# Minibinder design against a Spo0A C-terminal domain-containing protein

The target is the sporulation initiation factor Spo0A C-terminal domain-containing protein from Faecousia.

Target sequence: MITAESLFFAILGTTRAEITPSVLATEITAELLFDENLGFDDFRITKDVYPTVAKLLRRSSDSVSRSVERMTARLWRCGSPEQLRKITGQERLLPRPARETILYLAYYLRAERPISALRYGTDVPPNRDQRVMIASRSAPTET

Starting minibinder: SDEGRHRLTIGLLAFLRPLVARLVSGEAADPADDYRVAKILIRILRRDAEAEDPRRRAAIQAELRILARALDEYGAQ

Here is the predicted structure of the unmutated complex.
Amino acid sequence: MITAESLFFAILGTTRAEITPSVLATEITAELLFDENLGFDDFRITKDVYPTVAKLLRRSSDSVSRSVERMTARLWRCGSPEQLRKITGQERLLPRPARETILYLAYYLRAERPISALRYGTDVPPNRDQRVMIASRSAPTET
Amino acid sequence: SDEGRHRLTIGLLAFLRPLVARLVSGEAADPADDYRVAKILIRILRRDAEAEDPRRRAAIQAELRILARALDEYGAQ
Repeated sequence: MITAESLFFAILGTTRAEITPSVLATEITAELLFDENLGFDDFRITKDVYPTVAKLLRRSSDSVSRSVERMTARLWRCGSPEQLRKITGQERLLPRPARETILYLAYYLRAERPISALRYGTDVPPNRDQRVMIASRSAPTET
Repeated sequence: SDEGRHRLTIGLLAFLRPLVARLVSGEAADPADDYRVAKILIRILRRDAEAEDPRRRAAIQAELRILARALDEYGAQ
């Protein structure tokens, strides 16, 4: 069983940068996707995740949002390309916004394999069961 | 690190304890939201406990069992 913290360290190595808001955001997102069956298209990171992280850390939602945006940008800028390919399933790496990056991490945390449908911001899975499509999507949406 | 992960787990547990207490006592300002957060935290902590060594895991799981029961009884009202 992998942990959200271990994913961040696998991508970045040892870091002194603040990771806790992003770790919690990843864990909460995974619970929403897999245990509450929230669909990809219904996921609103600013509504569904940041307020809860803010409550846990006694910070504003804006402060949490900025921390997660900085950390996810850092993953793309400084992270291991090998680990990013493994986690995202992208053959050619293209940095993604915080919402999409957290979705990649949360899915990998639970499935221990990438979700192909997140490639290049196109999140239209094929016509499978929504839970199954999130967990078992194997065909990327062409862009 | 193992110790960094443990500190986060203990911190979440320390947040959960008074959250459940406020729900059960009727003192929560936003009971519906607090209940949802507590349920999410229980699930996260159950998974995070699996990464702990056996002694730490057993202690965390024992407390989670108590908190989860209290939360379930609250939700059944």

Every structure and binding outcome here was computed, and nothing was measured.

## The periphery of the interface

The first variant, R46→A, replaced an arginine in the binder's helix 2 that had no stable contact with the target. Predicted affinity was higher, and the variant became the running best. The alanine made no stable contact either, so any benefit was probably indirect, perhaps from alanine's preference for helices.

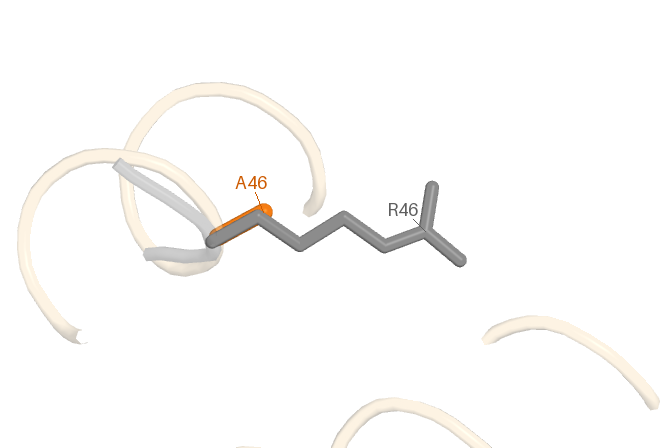
R46→A, with the old side chain in gray and the new in orange; target residues, blue in these close-ups, are too distant to appear here. Dashes in these pictures mark polar contacts in a single prediction; the discussion ignores those that don't recur across predictions.

E63→R reversed a charge in helix 3, where the glutamate had no lasting hold on the target. This variant was inferior by the score and was dropped. The arginine also stayed clear of the target, leaving the result unexplained by contacts.

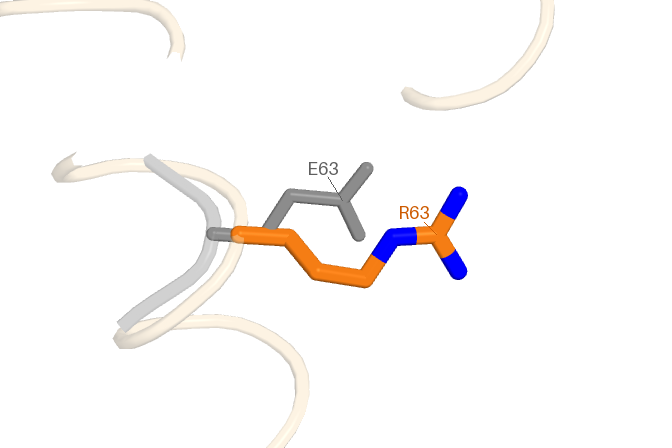
E63→R, with no target residue near enough to draw.

In helix 1, L19→M changed a leucine that likewise lacked a steady partner on the target. Predicted affinity rose, and the mutation joined the running best. The longer, more flexible methionine just grazed the target's K55, which is thin evidence for a cause.

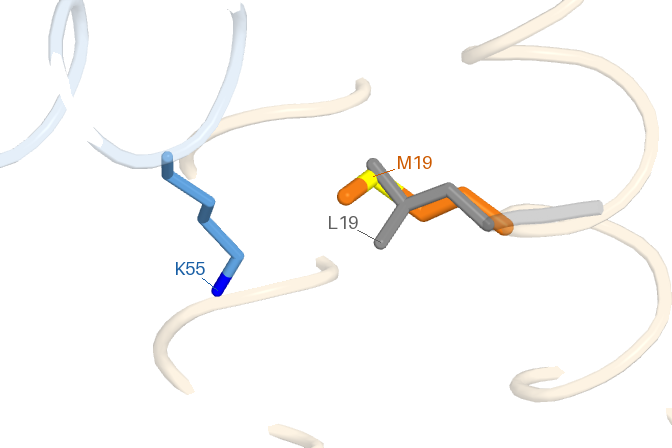
L19→M beside the target's K55.

## Helix 2 and the target's charged surface

R47→M removed a binder arginine that rested against the target's R110, putting two positive charges close together. Predicted affinity was far lower, and the running best kept R47. The variant could not be placed confidently on the target. The arginine may have been worth more than the repulsion cost, since the target's acidic E31 was also nearby.

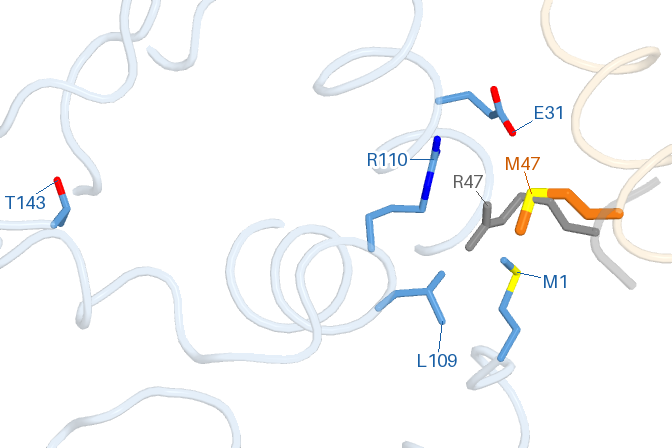
R47→M with the target's M1, E31, L109, R110 and T143.

R36→P altered a helix 2 residue that hydrogen-bonded to the target's T52. By the score it was far inferior, and it was discarded. Proline made no stable target contact, and the binder's R43 lost its salt bridge to the target's E31. Proline has no backbone amide hydrogen and may have distorted the helix, an effect this variant could not separate from the missing hydrogen bond.

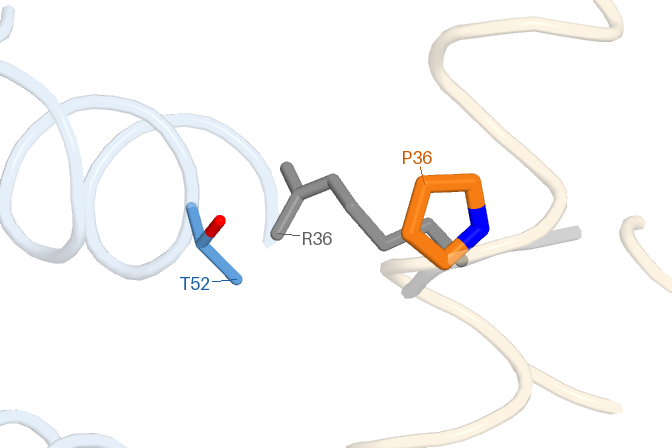
R36→P near the target's T52.

D33→N neutralized a binder aspartate that formed a salt bridge with the target's K55. Predicted affinity fell sharply, so D33 stayed. No reliable binding pose emerged. Because asparagine is almost the same size and shape as aspartate, the lost negative charge was the likely cause.

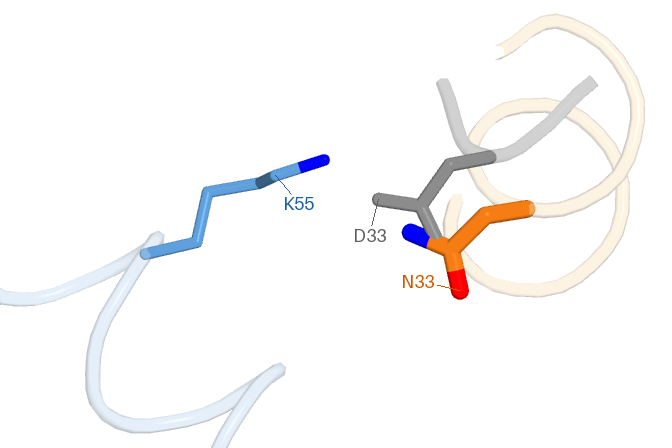
D33→N with the target's K55.

V37→F enlarged a helix 2 side chain that lay against the target's T52. The result was much inferior by the score and was set aside. The modelled placement of the binder became uncertain, plausibly because an aromatic ring did not fit where the compact valine had sat.

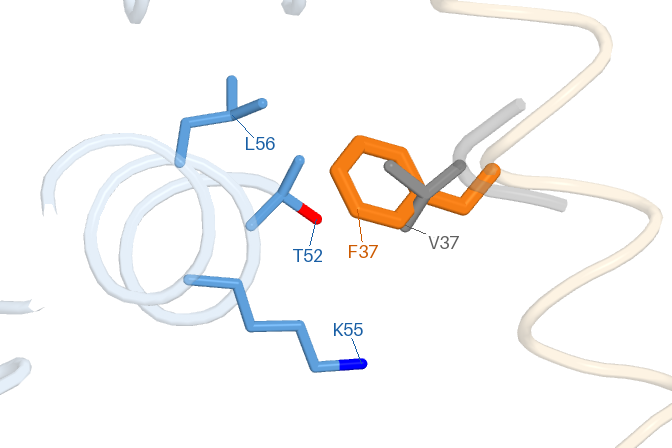
V37→F among the target's T52, K55 and L56.

R43→A shortened a binder arginine that packed against the target's E31 and D35 and formed salt bridges with both, as well as with E36. Predicted affinity was much lower, and the arginine was retained. Alanine still touched E31 but made none of the salt bridges. This acidic cluster appeared to need a long, positively charged partner.

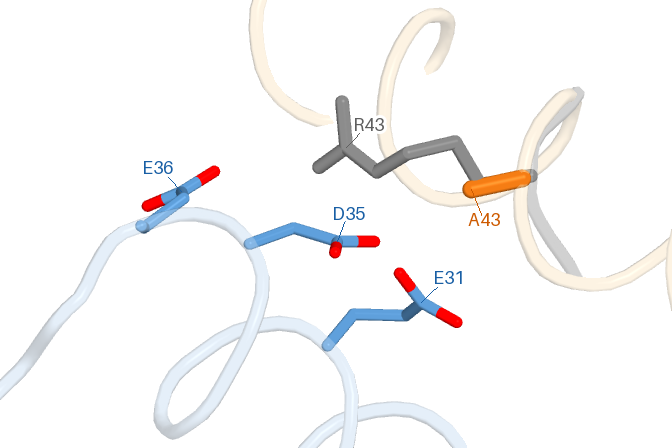
R43→A facing the target's E31, D35 and E36.

## The hydrophobic patch around the target's L56

In helix 1, L12→P replaced a leucine nestled against the target's L24 and L56. The variant proved far inferior by the score and was abandoned. Its position on the target could not be predicted with confidence. Proline probably both disturbed the helix and removed hydrophobic packing.

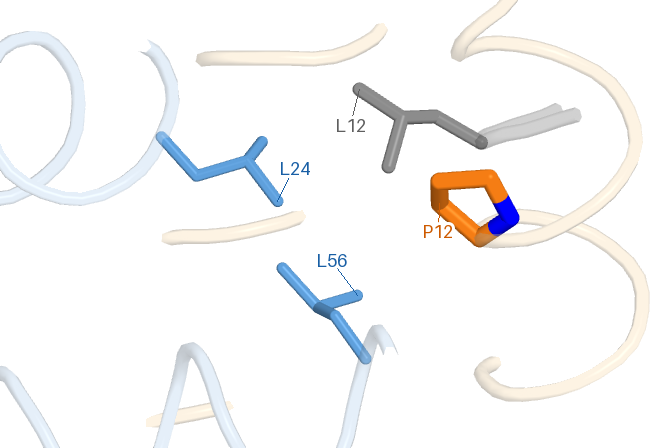
L12→P with the target's L24 and L56.

L41→A trimmed a helix 2 leucine that also touched the target's L56. Predicted affinity was far higher, making this the running best. Alanine kept the contact with L56, while the binder's V37 gained contacts with the target's K55 and L56, and the binder's F15 reached the target's R58. In exchange, the binder's L12 lost the target's L24, and the binder's R43 lost both its packing and its salt bridge with the target's D35. The smaller side chain may have let the helices settle more snugly around L56.

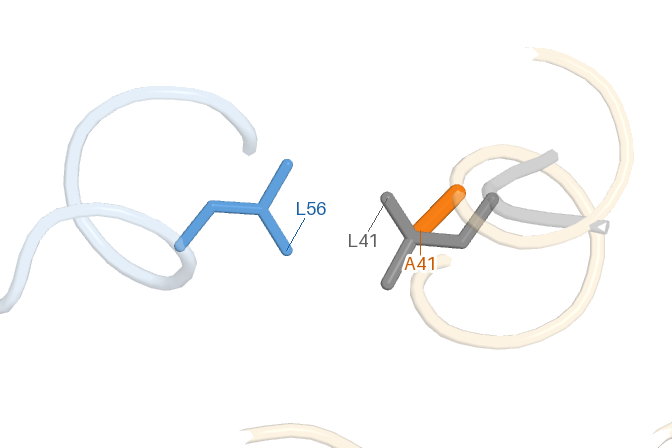
L41→A against the target's L56.

## The acidic patch around the target's E27

D48→R reversed the charge of a helix 2 aspartate lying close to the target's similarly charged E27. The variant was superior by the score and was carried forward. The arginine formed salt bridges with the target's E5 and E27. Elsewhere, the binder's R5 came to rest on the target's T3 and its L12 regained the target's L24, though its I44 lost the target's E31. Turning repulsion into attraction most likely explained the gain.

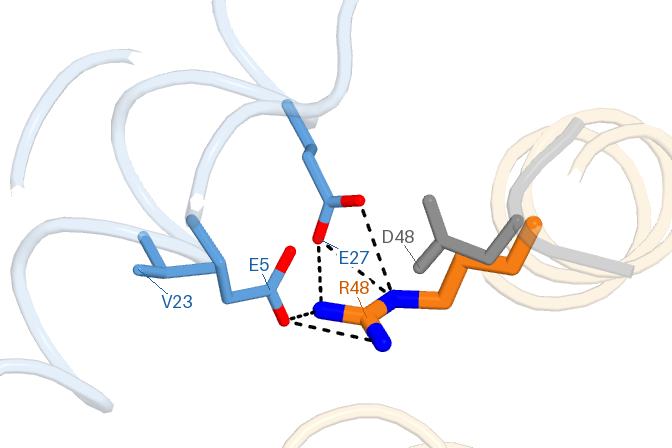
D48→R with the target's E5, V23 and E27.

## The rim near the target's K55, T52 and N-terminus

M19→L restored the binder's original leucine in place of the methionine that brushed the target's K55. Predicted affinity was about the same, and the running best kept M19. Leucine had no steady target contact, and the binder's F15 lost the target's R58. Methionine's earlier advantage was not evident in this background, so it may have depended on the rest of the design.

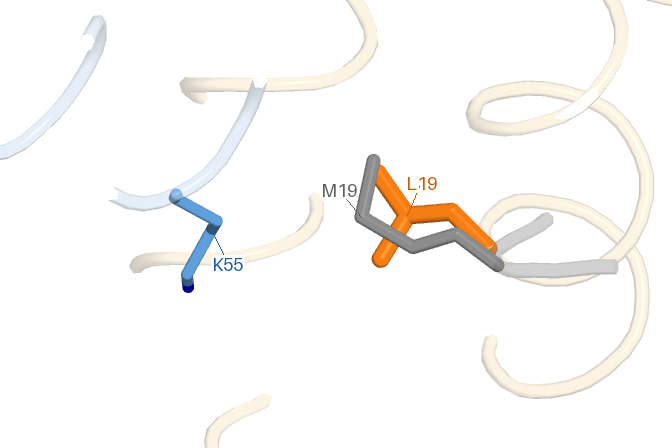
M19→L beside the target's K55.

A51→V added bulk in helix 2, where alanine only skimmed the target's T3. The two designs were comparable by the score, so A51 remained. Valine packed against the target's M1 and T3, and the binder's R43 again touched the target's D35. Contacts with a possibly mobile chain end may contribute little.

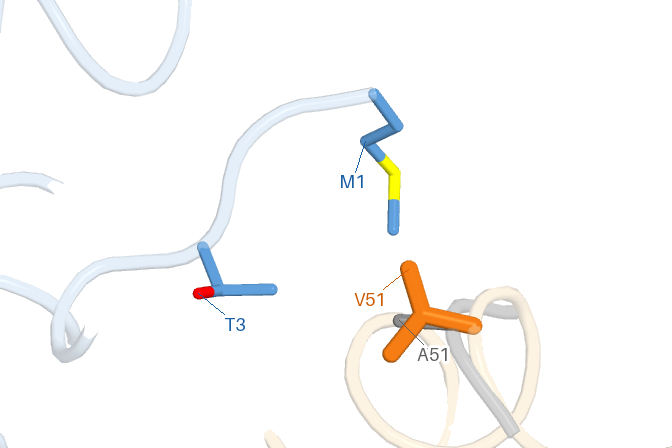
A51→V near the target's M1 and T3.

R36→S put a small polar residue in place of the binder arginine hydrogen-bonded to the target's T52. Predicted affinity was essentially unchanged, and the mutation was not adopted. Serine made no lasting target contact, while the binder's I40 picked up the target's E31. The hydrogen bond thus looked dispensable, suggesting that proline's earlier penalty came from its effect on the backbone.

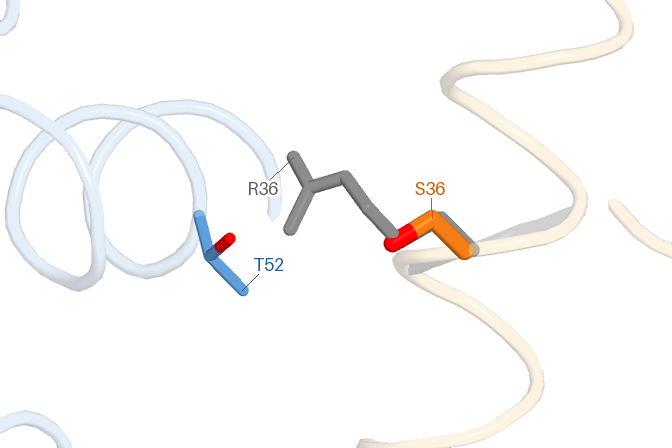
R36→S near the target's T52.

A51→W introduced a large aromatic ring at the binder alanine that lightly touched the target's T3. By the score, the variant was level with the running best, which stood. Tryptophan lay across the target's M1, I2 and T3. As with valine, more contact brought no predicted gain, consistent with an exposed, permissive position.

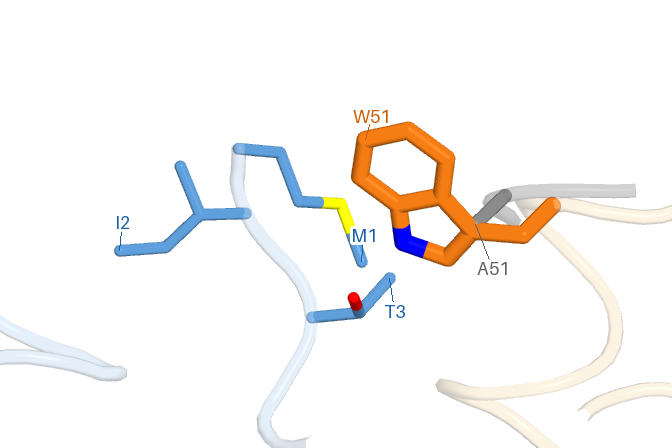
A51→W with the target's M1, I2 and T3.

D33→E lengthened the acidic binder side chain that formed a salt bridge with the target's K55. Predicted affinity stayed roughly where it was, and D33 was kept. Glutamate packed against K55 without forming the salt bridge. Together with the asparagine result, this suggested that a negative charge near the lysine mattered more than exact pairing geometry.

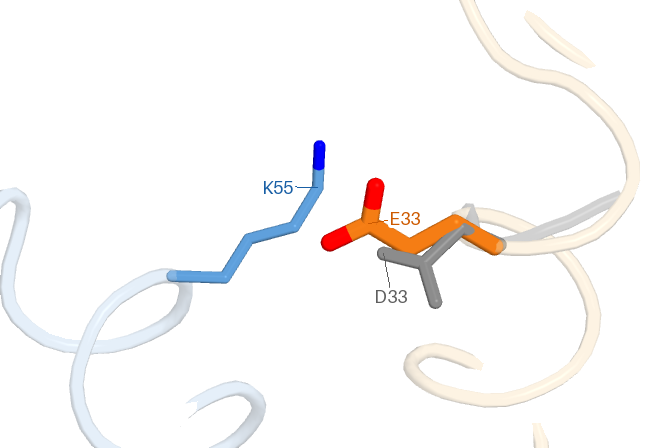
D33→E with the target's K55.

## The whole interface

The best design overall combined L19→M, L41→A, R46→A and D48→R. Its predicted affinity was far higher than that of the starting design, and its interface was modelled with confidence.

Final minibinder: SDEGRHRLTIGLLAFLRPMVARLVSGEAADPADDYRVAKIAIRILARRAEAEDPRRRAAIQAELRILARALDEYGAQ

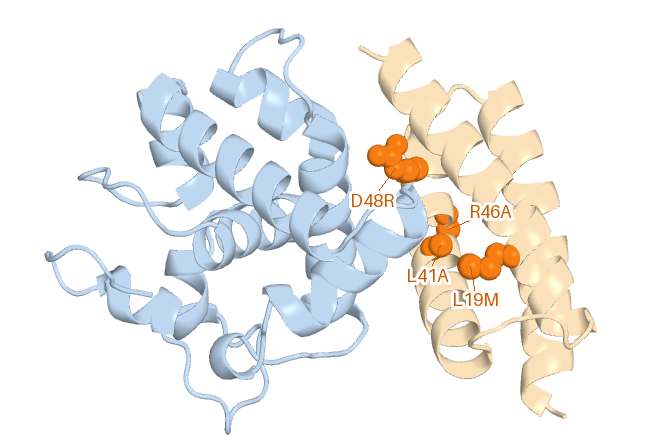
The final complex, with the target in pale blue, the binder in pale orange and the side chains that differ from the start as orange spheres.

The predictions favor a closely fitted hydrophobic center. The binder's L12, F15, V37 and A41 surround the target's L56, while its I40 and I44 cover the target's I28, although F15, I40 and I44 were never varied. Size matters here: binder position 37 favors valine over phenylalanine, and position 41 favors alanine over leucine.

Around that center, the predictions favor complementary charges. Binder position 33 wants an acidic side chain, which joins the binder's D34 in facing the target's K55. Arginines at binder positions 43, 47 and 48 suit the target's acidic E5, E27, E31, D35 and E36, even with R47 close to the target's R110. Binder positions 36 and 51 allow some latitude, but extra packing on the target's N-terminus offers no predicted benefit. The changes to avoid are proline in the interface helices, a bulky ring at binder position 37, an aspartate facing the target's E27, and loss of charge at binder positions 33, 43 or 47.